# Swapping side chains in a minibinder for glycine cleavage system H protein

The target is glycine cleavage system H protein.

Target sequence: MSRYFTEDHEWVDVDGDIGTVGISEYAQSQLGDIVFVDVPEDGKALSKGDEAAVVESVKAASDVYSPVSGNVLEGNSQLADDPSLVNSDAEGEGWFFKITLSDPSELETLMDETAYEAFVAKL

Starting binder sequence: GKVFAEAEIVYLSEKDGYYTYRVYYYFYDEKGEFIMEAESKVKARNEKELREGVAKKIRRFMKIAKRLLREREARNQ

Computed backbone of the complex, before any changes:
């Protein structure tokens, strides 16, 4: 399993042709208490950079963009009942959706964890 | 109650005739008190498309801001 990040603070963990997507620990810290996540429906076709989800906190809302192209396999149903999982475990159980990758070469354009840490350090 | 919006538009890049902007949205009630902020990217070929894209995002986020205001007002009961 390999993890990649975008400049918009999305992460994707890749295992075979399945990617799991969420927002980073940094992103949840900037948003505050998360109260709602609108995950994409199963089967939705996304291109890299497409609007995939919306995250809402008590004080902010943000679009979440897909880091990769593919078809949505499933959204995280736990977030409907407990959106605070995004705050407590952003890079684990707080994932937003899973996607079947249609173009794995897109991962070459993303940051690995070390590059992302350096990127965040300069913010 | 009424909700007012402001937008701050920041140019990011250009590729293949499309300009990409990061847009920050700020929503306030009638008294000028902060409700929420939002952000998005808008990709546009020209100024008209930029204005239309920003307006579309404002309408989408306005629905959220109005919900948050109603919830705040209900909590103050």
């Amino acid at each position: 399993m390999s993890r990649y990040f975008t400049e918009d603070h999305e992460w994707v963990d890749v295992d075979g042709d399945i990617g799991t997507v969420g927002i980073s620990e940094y992103a949840q810290s900037q948003l505050g208490d998360i109260v709602f996540v609108d995950v994409p429906e199963d089967g939705k076709a996304l291109s890299k950079g497409d609007e995939a989800a919306v995250v809402e906190s008590v004080k902010a809302a943000s679009d979440v963009y897909s880091p990769v192209s593919g078809n949505v396999l499933e959204g995280n149903s736990q977030l409907a009942d407990d959106p605070s999982l995004v705050n407590s475990d952003a890079e684990g159980e707080g994932w937003f959706f899973k996607i079947t990758l249609s173009d794995p070469s897109e991962l070459e354009t993303l940051m690995d964890e070390t590059a992302y840490e350096a990127f965040v350090a300069k913010l | 109650g009424k909700v007012f919006a402001e937008a701050e538009i920041v140019y990011l890049s250009e590729k293949d005739g499309y300009y990409t902007y990061r847009v920050y949205y700020y929503f306030y009630d009638e008294k000028g008190e902060f409700i929420m902020e939002a952000e998005s990217k808008v990709k546009a070929r020209n100024e008209k498309e930029l204005r239309e894209g920003v307006a579309k995002k404002i309408r989408r986020f306005m629905k959220i801001a109005k919900r948050l205001l109603r919830e705040r007002e209900a909590r103050n009961q």

Every structure and every change in binding described here is a computer prediction, not a measurement.

## Mutant 1: I64H

I64, on the binder's helix, rests against target E56. What does a histidine do in its place?

Result: Computed binding stays about level, so the starting design remains the reference, the best design so far. H64 keeps the contact and hydrogen-bonds to target E56 and the S57 backbone, while binder M36 and L68 meet target K59 and V58, respectively. The cost of shielding a polar ring from water may offset these gains.

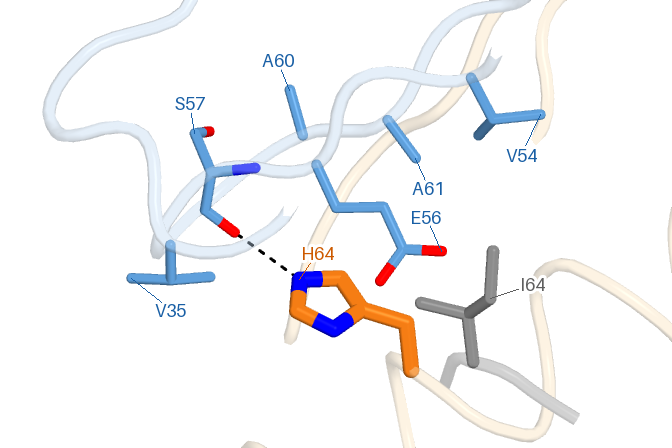
I64H, with the old side chain gray, the new one orange, and target residues, including E56 and S57, blue. In every panel, a dashed line is a polar contact in that particular model; the description keeps to bonds found in a majority of the models.

## Mutant 2: E39K/R60K

E39, in the binder's third strand, pairs its backbone with target A61, and helix residue R60 forms salt bridges with target E51 and D63. How does lysine fare at both positions?

Result: The mutant ranks higher and becomes the reference. K39 keeps the backbone pairing and also touches target S62, while K60 preserves both salt bridges. Replacing a negative charge with a positive one plausibly suits this acidic surface, though neither swap is tested alone.

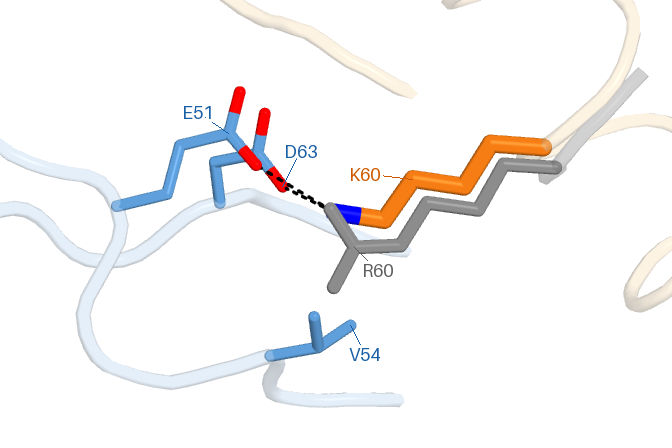
R60K beside target E51, V54 and D63.

## Mutant 3: E8L/I64H

Binder E8, in the first strand, has no lasting contact with the target, and I64 leans on target E56. What happens when they become leucine and histidine?

Result: Computed binding goes up, and both swaps enter the reference. H64 again hydrogen-bonds to target E56 and the S57 backbone, and binder L68 reaches target V58. L8 stays out of the interface. Since I64H alone made little difference earlier, leucine may help by favoring the binder's strand, but the gain belongs to the pair.

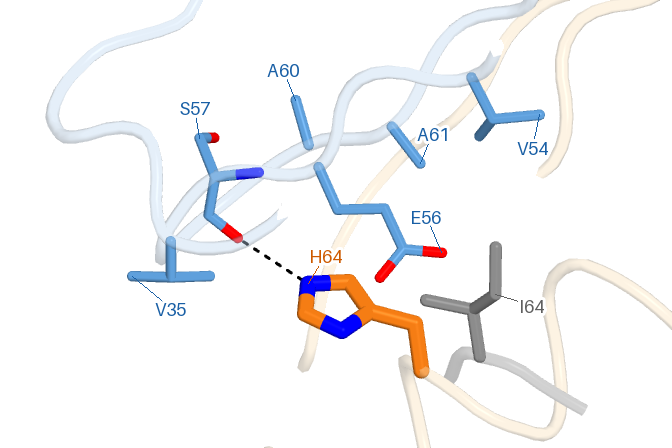
I64H among target V54, E56, S57 and A60.

## Mutant 4: A38K/K60N

A38, in the binder's third strand, sits against target A61, while binder K60 forms a salt bridge with target D63. What follows from lysine at 38 and asparagine at 60?

Result: The mutant ranks far lower and is dropped. It cannot be placed reliably on the target, so its contacts are unknown. Lysine may crowd a space that fits alanine, and the short, neutral asparagine cannot form a salt bridge; either could be responsible.

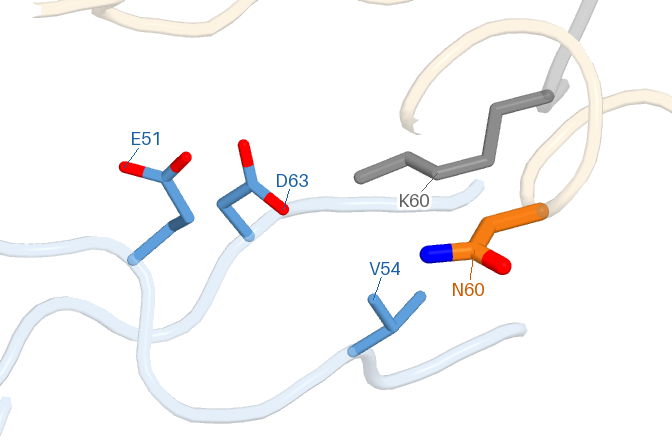
K60N with target E51, V54 and D63.

## Mutant 5: S40A

Binder S40, in the third strand, only grazes target D63 and Y65. Does removing its hydroxyl change anything?

Result: The ranking hardly moves, and the reference keeps serine. Alanine brushes the same residues just as lightly, suggesting that the hydroxyl adds little.

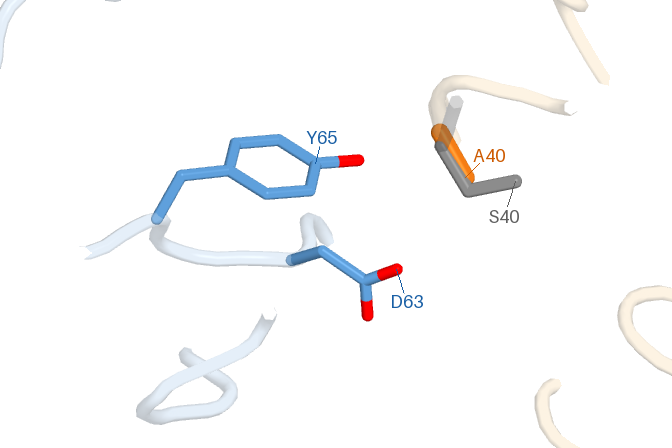
S40A near target D63 and Y65.

## Mutant 6: E37K/K41Y

In the binder's third strand, E37 pairs its backbone with target K59 and A61 and touches A60. Binder K41 forms a salt bridge with target D8 and meets target Y65 through a backbone hydrogen bond and close contact. How do lysine at 37 and tyrosine at 41 compare?

Result: Computed binding goes down sharply, leaving the reference unchanged. No trustworthy arrangement of the complex emerges. Tyrosine gives up the charge that pairs with target D8, and K37 may repel target K59, but the effects cannot be separated.

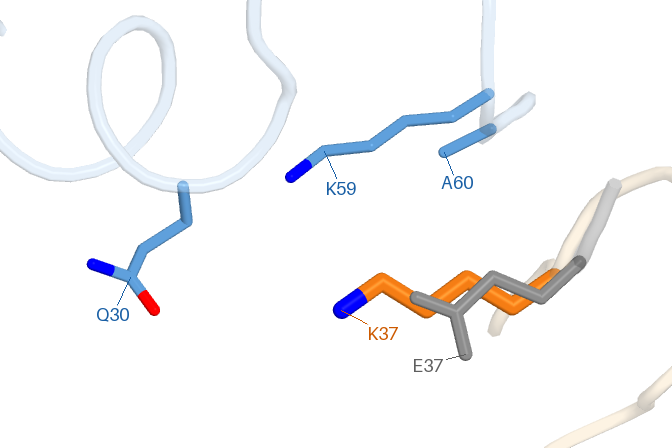
E37K alongside target Q30, K59 and A60.

## Mutant 7: H64Y

Binder H64 lies against target E56 and hydrogen-bonds to both it and the S57 backbone. What does the larger tyrosine ring do here?

Result: This mutant ranks lower, so histidine stays. Y64 contacts target F36, V54 and E56 and hydrogen-bonds to target D38, but lacks histidine's hydrogen bonds. In this background, the wider contact apparently falls short of repaying that loss.

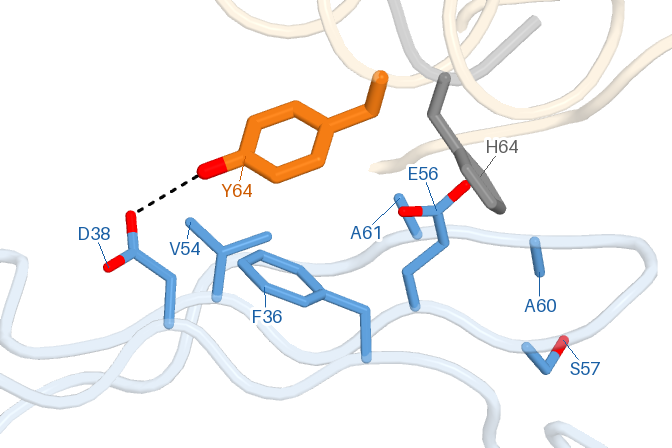
H64Y amid target F36, D38, V54, E56 and S57.

## Mutant 8: K60R/H64R

On the binder's helix, K60 pairs with the charge of target D63, and H64 hydrogen-bonds to target E56 and S57. What is the effect of two arginines?

Result: The pair ranks far lower and is set aside, with no dependable picture of its contacts. Arginine at 60 formed salt bridges in the starting design, so suspicion falls more on R64 or on the combination. Two bulky positive groups one helical turn apart may crowd or repel each other.

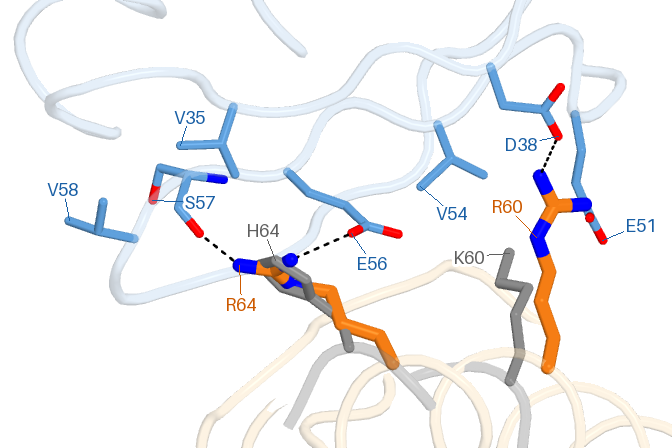
K60R/H64R with target residues including E51, V54, E56 and S57.

## Mutant 9: F61Y/H64K

Binder F61, on the helix, presses against target A61, while H64 engages target E56 and S57. Where does a mutant with tyrosine at 61 and lysine at 64 rank?

Result: It ranks far lower, and the reference stands. Y61 still touches target A61 and adds a hydrogen bond to D63. K64 forms a salt bridge with target E56 and keeps the S57 bond, but binder L68 loses target V58. The new polar groups may cost more to bury than their bonds return, though neither swap can be singled out.

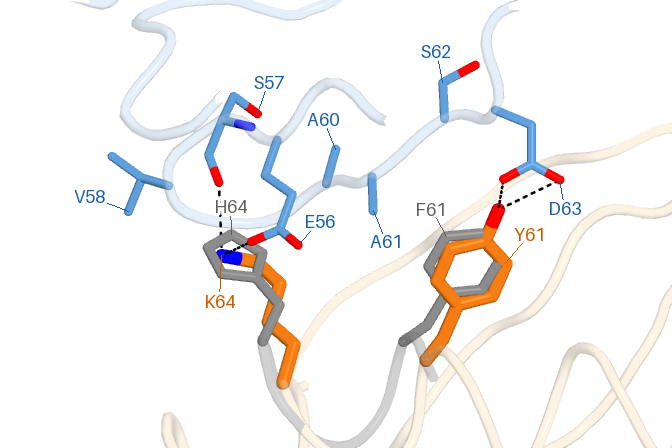
F61Y/H64K facing target E56, S57, V58, A61 and D63.

## Mutant 10: E37Q/F61D

Binder E37 runs along target K59, A60 and A61, and binder F61 also meets A61. What comes of glutamine at 37 and aspartate at 61?

Result: Computed binding goes down steeply, and neither swap is kept. The binder's position on the target becomes uncertain. Glutamine can in principle preserve backbone pairing, so the likelier cause is trading a hydrophobic ring for a negative charge near target D63, although the pair does not prove it.

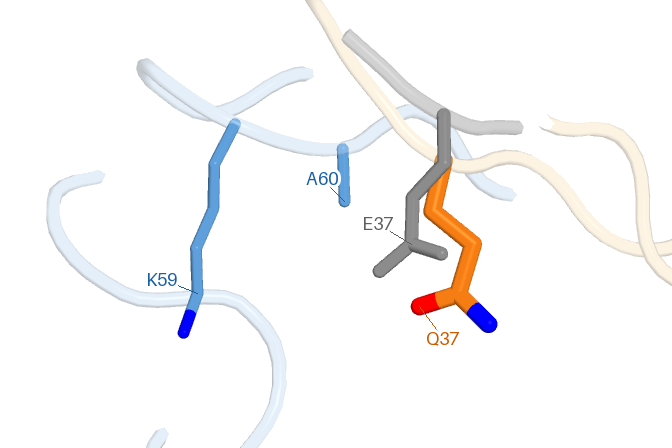
E37Q next to target K59 and A60.

## Mutant 11: Y25I

Y25, in the binder's second strand, makes no consistent contact with the target. How does the design respond to isoleucine?

Result: Computed binding goes up, making this the new reference. I25 is also outside the interface, yet contacts shift elsewhere. Binder K39 gains a backbone hydrogen bond to target S62, binder S40 hydrogen-bonds to target D63, and binder F61 touches D63 too. Binder E37, A38 and K39 lose their close packing with target A60, A61 and S62, respectively. Isoleucine favors strands and may subtly reseat the sheet.

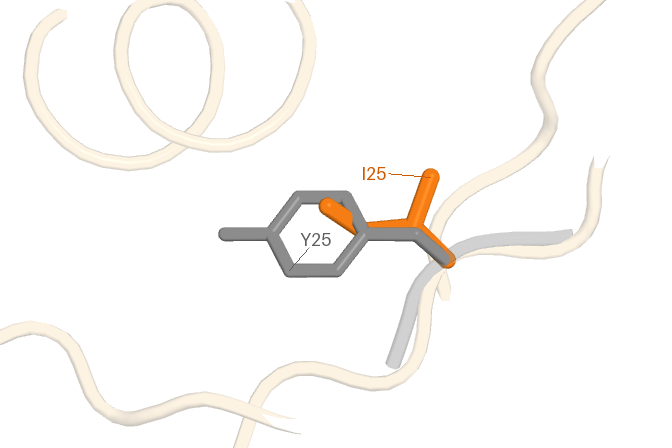
Y25I, with no target residue close enough to be drawn.

## Mutant 12: S40A

Binder S40 now hydrogen-bonds to target D63 and Y65. What does alanine do in this setting?

Result: Computed binding is essentially unchanged, and serine remains. A40 loses those bonds and only skims both residues. Such hydrogen bonds may be worth little because water can satisfy the same groups.

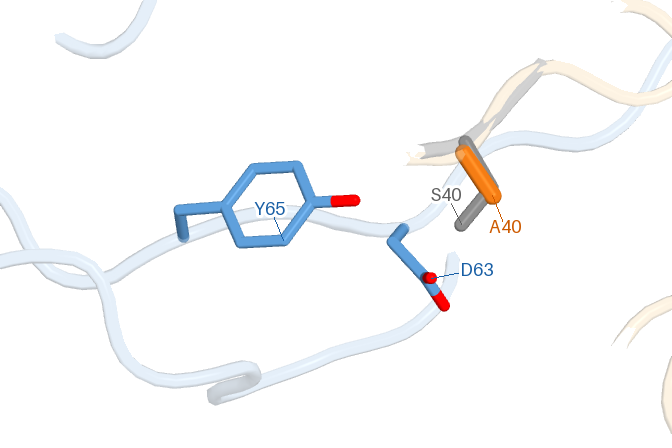
S40A opposite target D63 and Y65.

## Mutant 13: F61M

In the reference, binder F61 lies across target A61, S62 and D63. How does methionine, another hydrophobic residue, compare?

Result: This single swap ranks far lower and is discarded. M61 makes only faint contact with that stretch. Binder M36 also loses target K59, and binder K39 loses its backbone bond to target S62. The broad, rigid ring probably supports the neighboring strand contacts in a way that a flexible chain cannot.

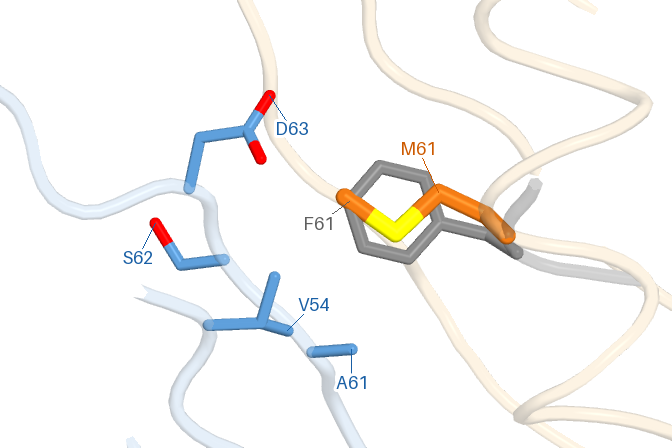
F61M by target V54, A61, S62 and D63.

## Mutant 14: F34L/K39E

F34, in a binder loop, lightly brushes target K59. Binder K39 makes backbone hydrogen bonds with target A61, S62 and D63. What happens with leucine at 34 and glutamate at 39?

Result: Computed binding goes down, so the reference holds. E39 retains the backbone bonds, L34 has no stable target contact, and binder F61 loses touch with target D63. Repulsion between E39 and target D63 would agree with mutant 2, but both comparisons include a second swap.

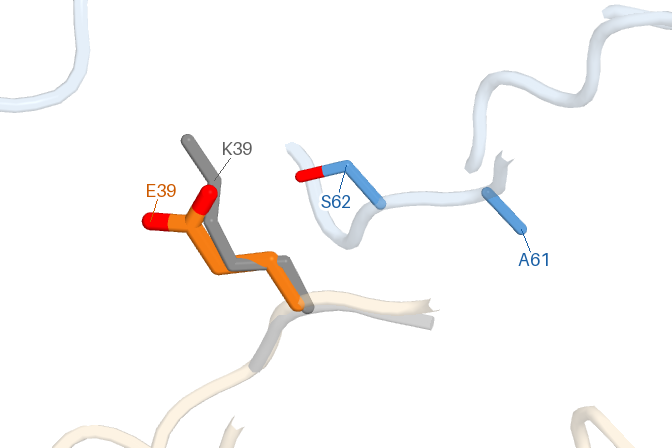
K39E beside target A61 and S62.

## Mutant 15: H64Y

Binder H64 now touches target F36 as well as E56, to which it hydrogen-bonds. How does tyrosine fare with I25 present?

Result: The two designs rank about equally, and histidine is retained. Y64 again meets target F36, V54 and E56 and bonds to D38. The exchange of contacts seems to depend on the rest of the binder, but tyrosine brings no gain in either background.

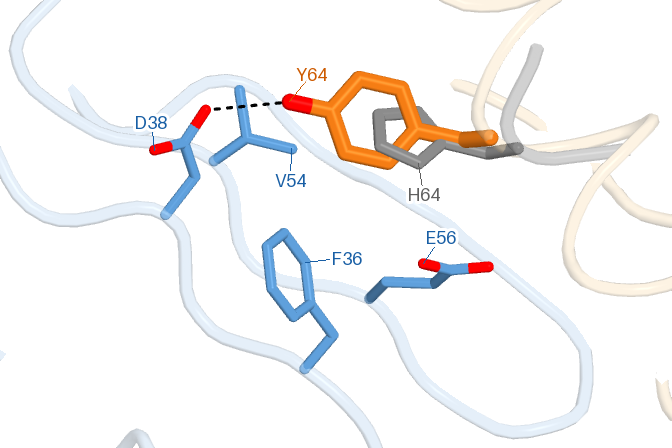
H64Y with target F36, D38, V54 and E56.

## Mutant 16: V10I

V10, in the binder's first strand, has no regular partner on the target. What does the extra carbon of isoleucine do?

Result: The mutant ranks higher and takes over as the reference. I10 does not engage the target either, so contacts do not explain the gain. Better packing within the binder is one possibility.

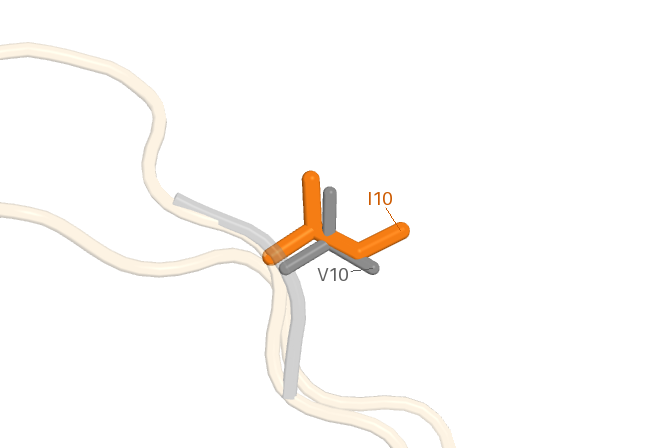
V10I, with no target residue near enough to show.

## Mutant 17: F27Y/K48R

Neither F27, in the binder's second strand, nor K48, on its helix, keeps contact with the target. What follows from tyrosine at 27 and arginine at 48?

Result: Computed binding goes up, and both swaps join the reference. Neither new residue forms a lasting target contact. The interface offers no explanation, and the credit cannot be divided.

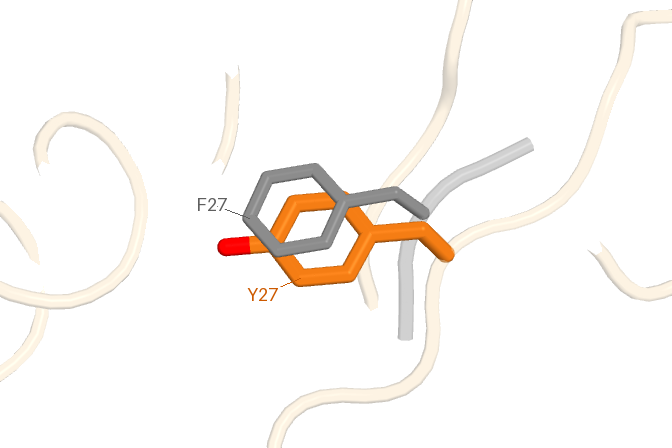
F27Y, with no target residue within drawing range.

## Mutant 18: M36Y/H64R

M36, in the binder's third strand, lies along target K59, A60 and A61, while binder H64 hydrogen-bonds to target E56 and S57. How do tyrosine at 36 and arginine at 64 perform?

Result: The mutant ranks far lower and is not kept. Y36 touches target A60 and A61 but loses K59. R64 forms a salt bridge with target E56 but gives up the S57 bond. Binder E37 and K39 gain contact with target A60 and S62, respectively, while binder L68 leaves target V58. As in mutant 9, a long positive side chain at 64 may unsettle this part of the helix, though Y36 could also contribute.

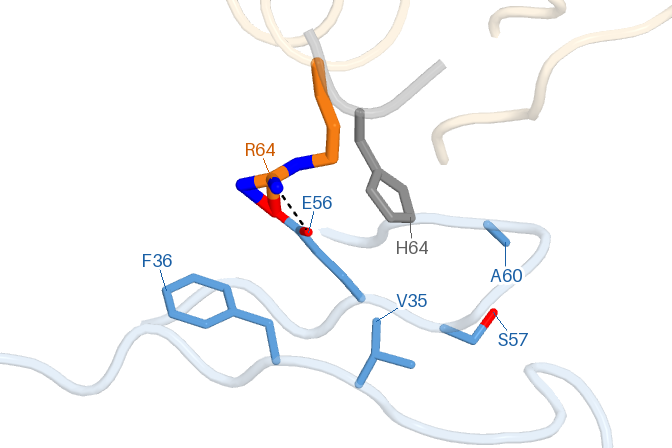
H64R near target F36, E56, S57 and A60.

## The final design: E8L/V10I/Y25I/F27Y/E39K/K48R/R60K/I64H

Mutant 17 is the best overall. It ranks far higher than the starting design, and its interface is predicted with confidence.

Final binder sequence: GKVFAEALIIYLSEKDGYYTYRVYIYYYDEKGEFIMEAKSKVKARNERELREGVAKKIRKFMKHAKRLLREREARNQ

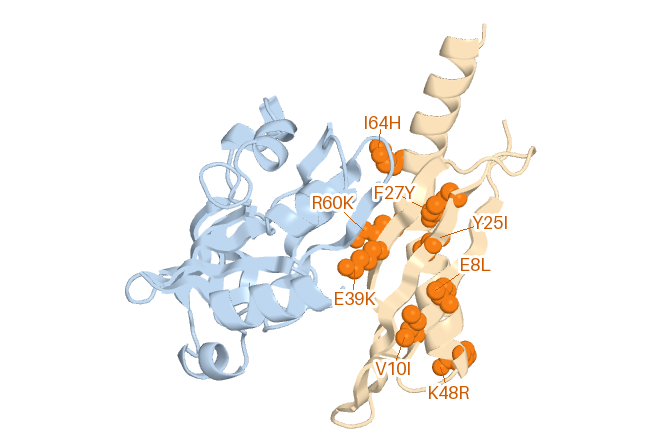
The whole final complex, with the target pale blue, the binder pale orange and side chains that differ from the start as orange spheres.

## What this target wants from a binder

The predictions favor a binder strand that pairs, through positions 37 and 39, with the backbone of target K59, A61 and D63. The best design has methionine at 36, a small alanine at 38 and lysine at 39, while serine and alanine serve about equally at 40.

Positive side chains meet the surrounding acids: binder R22 and K41 pair with target D8, and binder K57 and K60 with target E51 and D63. On the helix, phenylalanine at 61 is the clearest preference. Histidine at 64 suits target E56 and S57 and accompanies binder L68's contact with target V58, although isoleucine and tyrosine can match it in some backgrounds.

The predictions disfavor replacing binder F61. On the evidence of paired swaps only, they also disfavor lysine or arginine at 64, lysine at 37 or 38, glutamate at 39, and losing the positive charge at 41 or 60. Extra hydrogen bonds and salt bridges do not guarantee better computed binding, whereas isoleucines at 10 and 25 raise it from outside the interface, perhaps by supporting the binder's own sheet.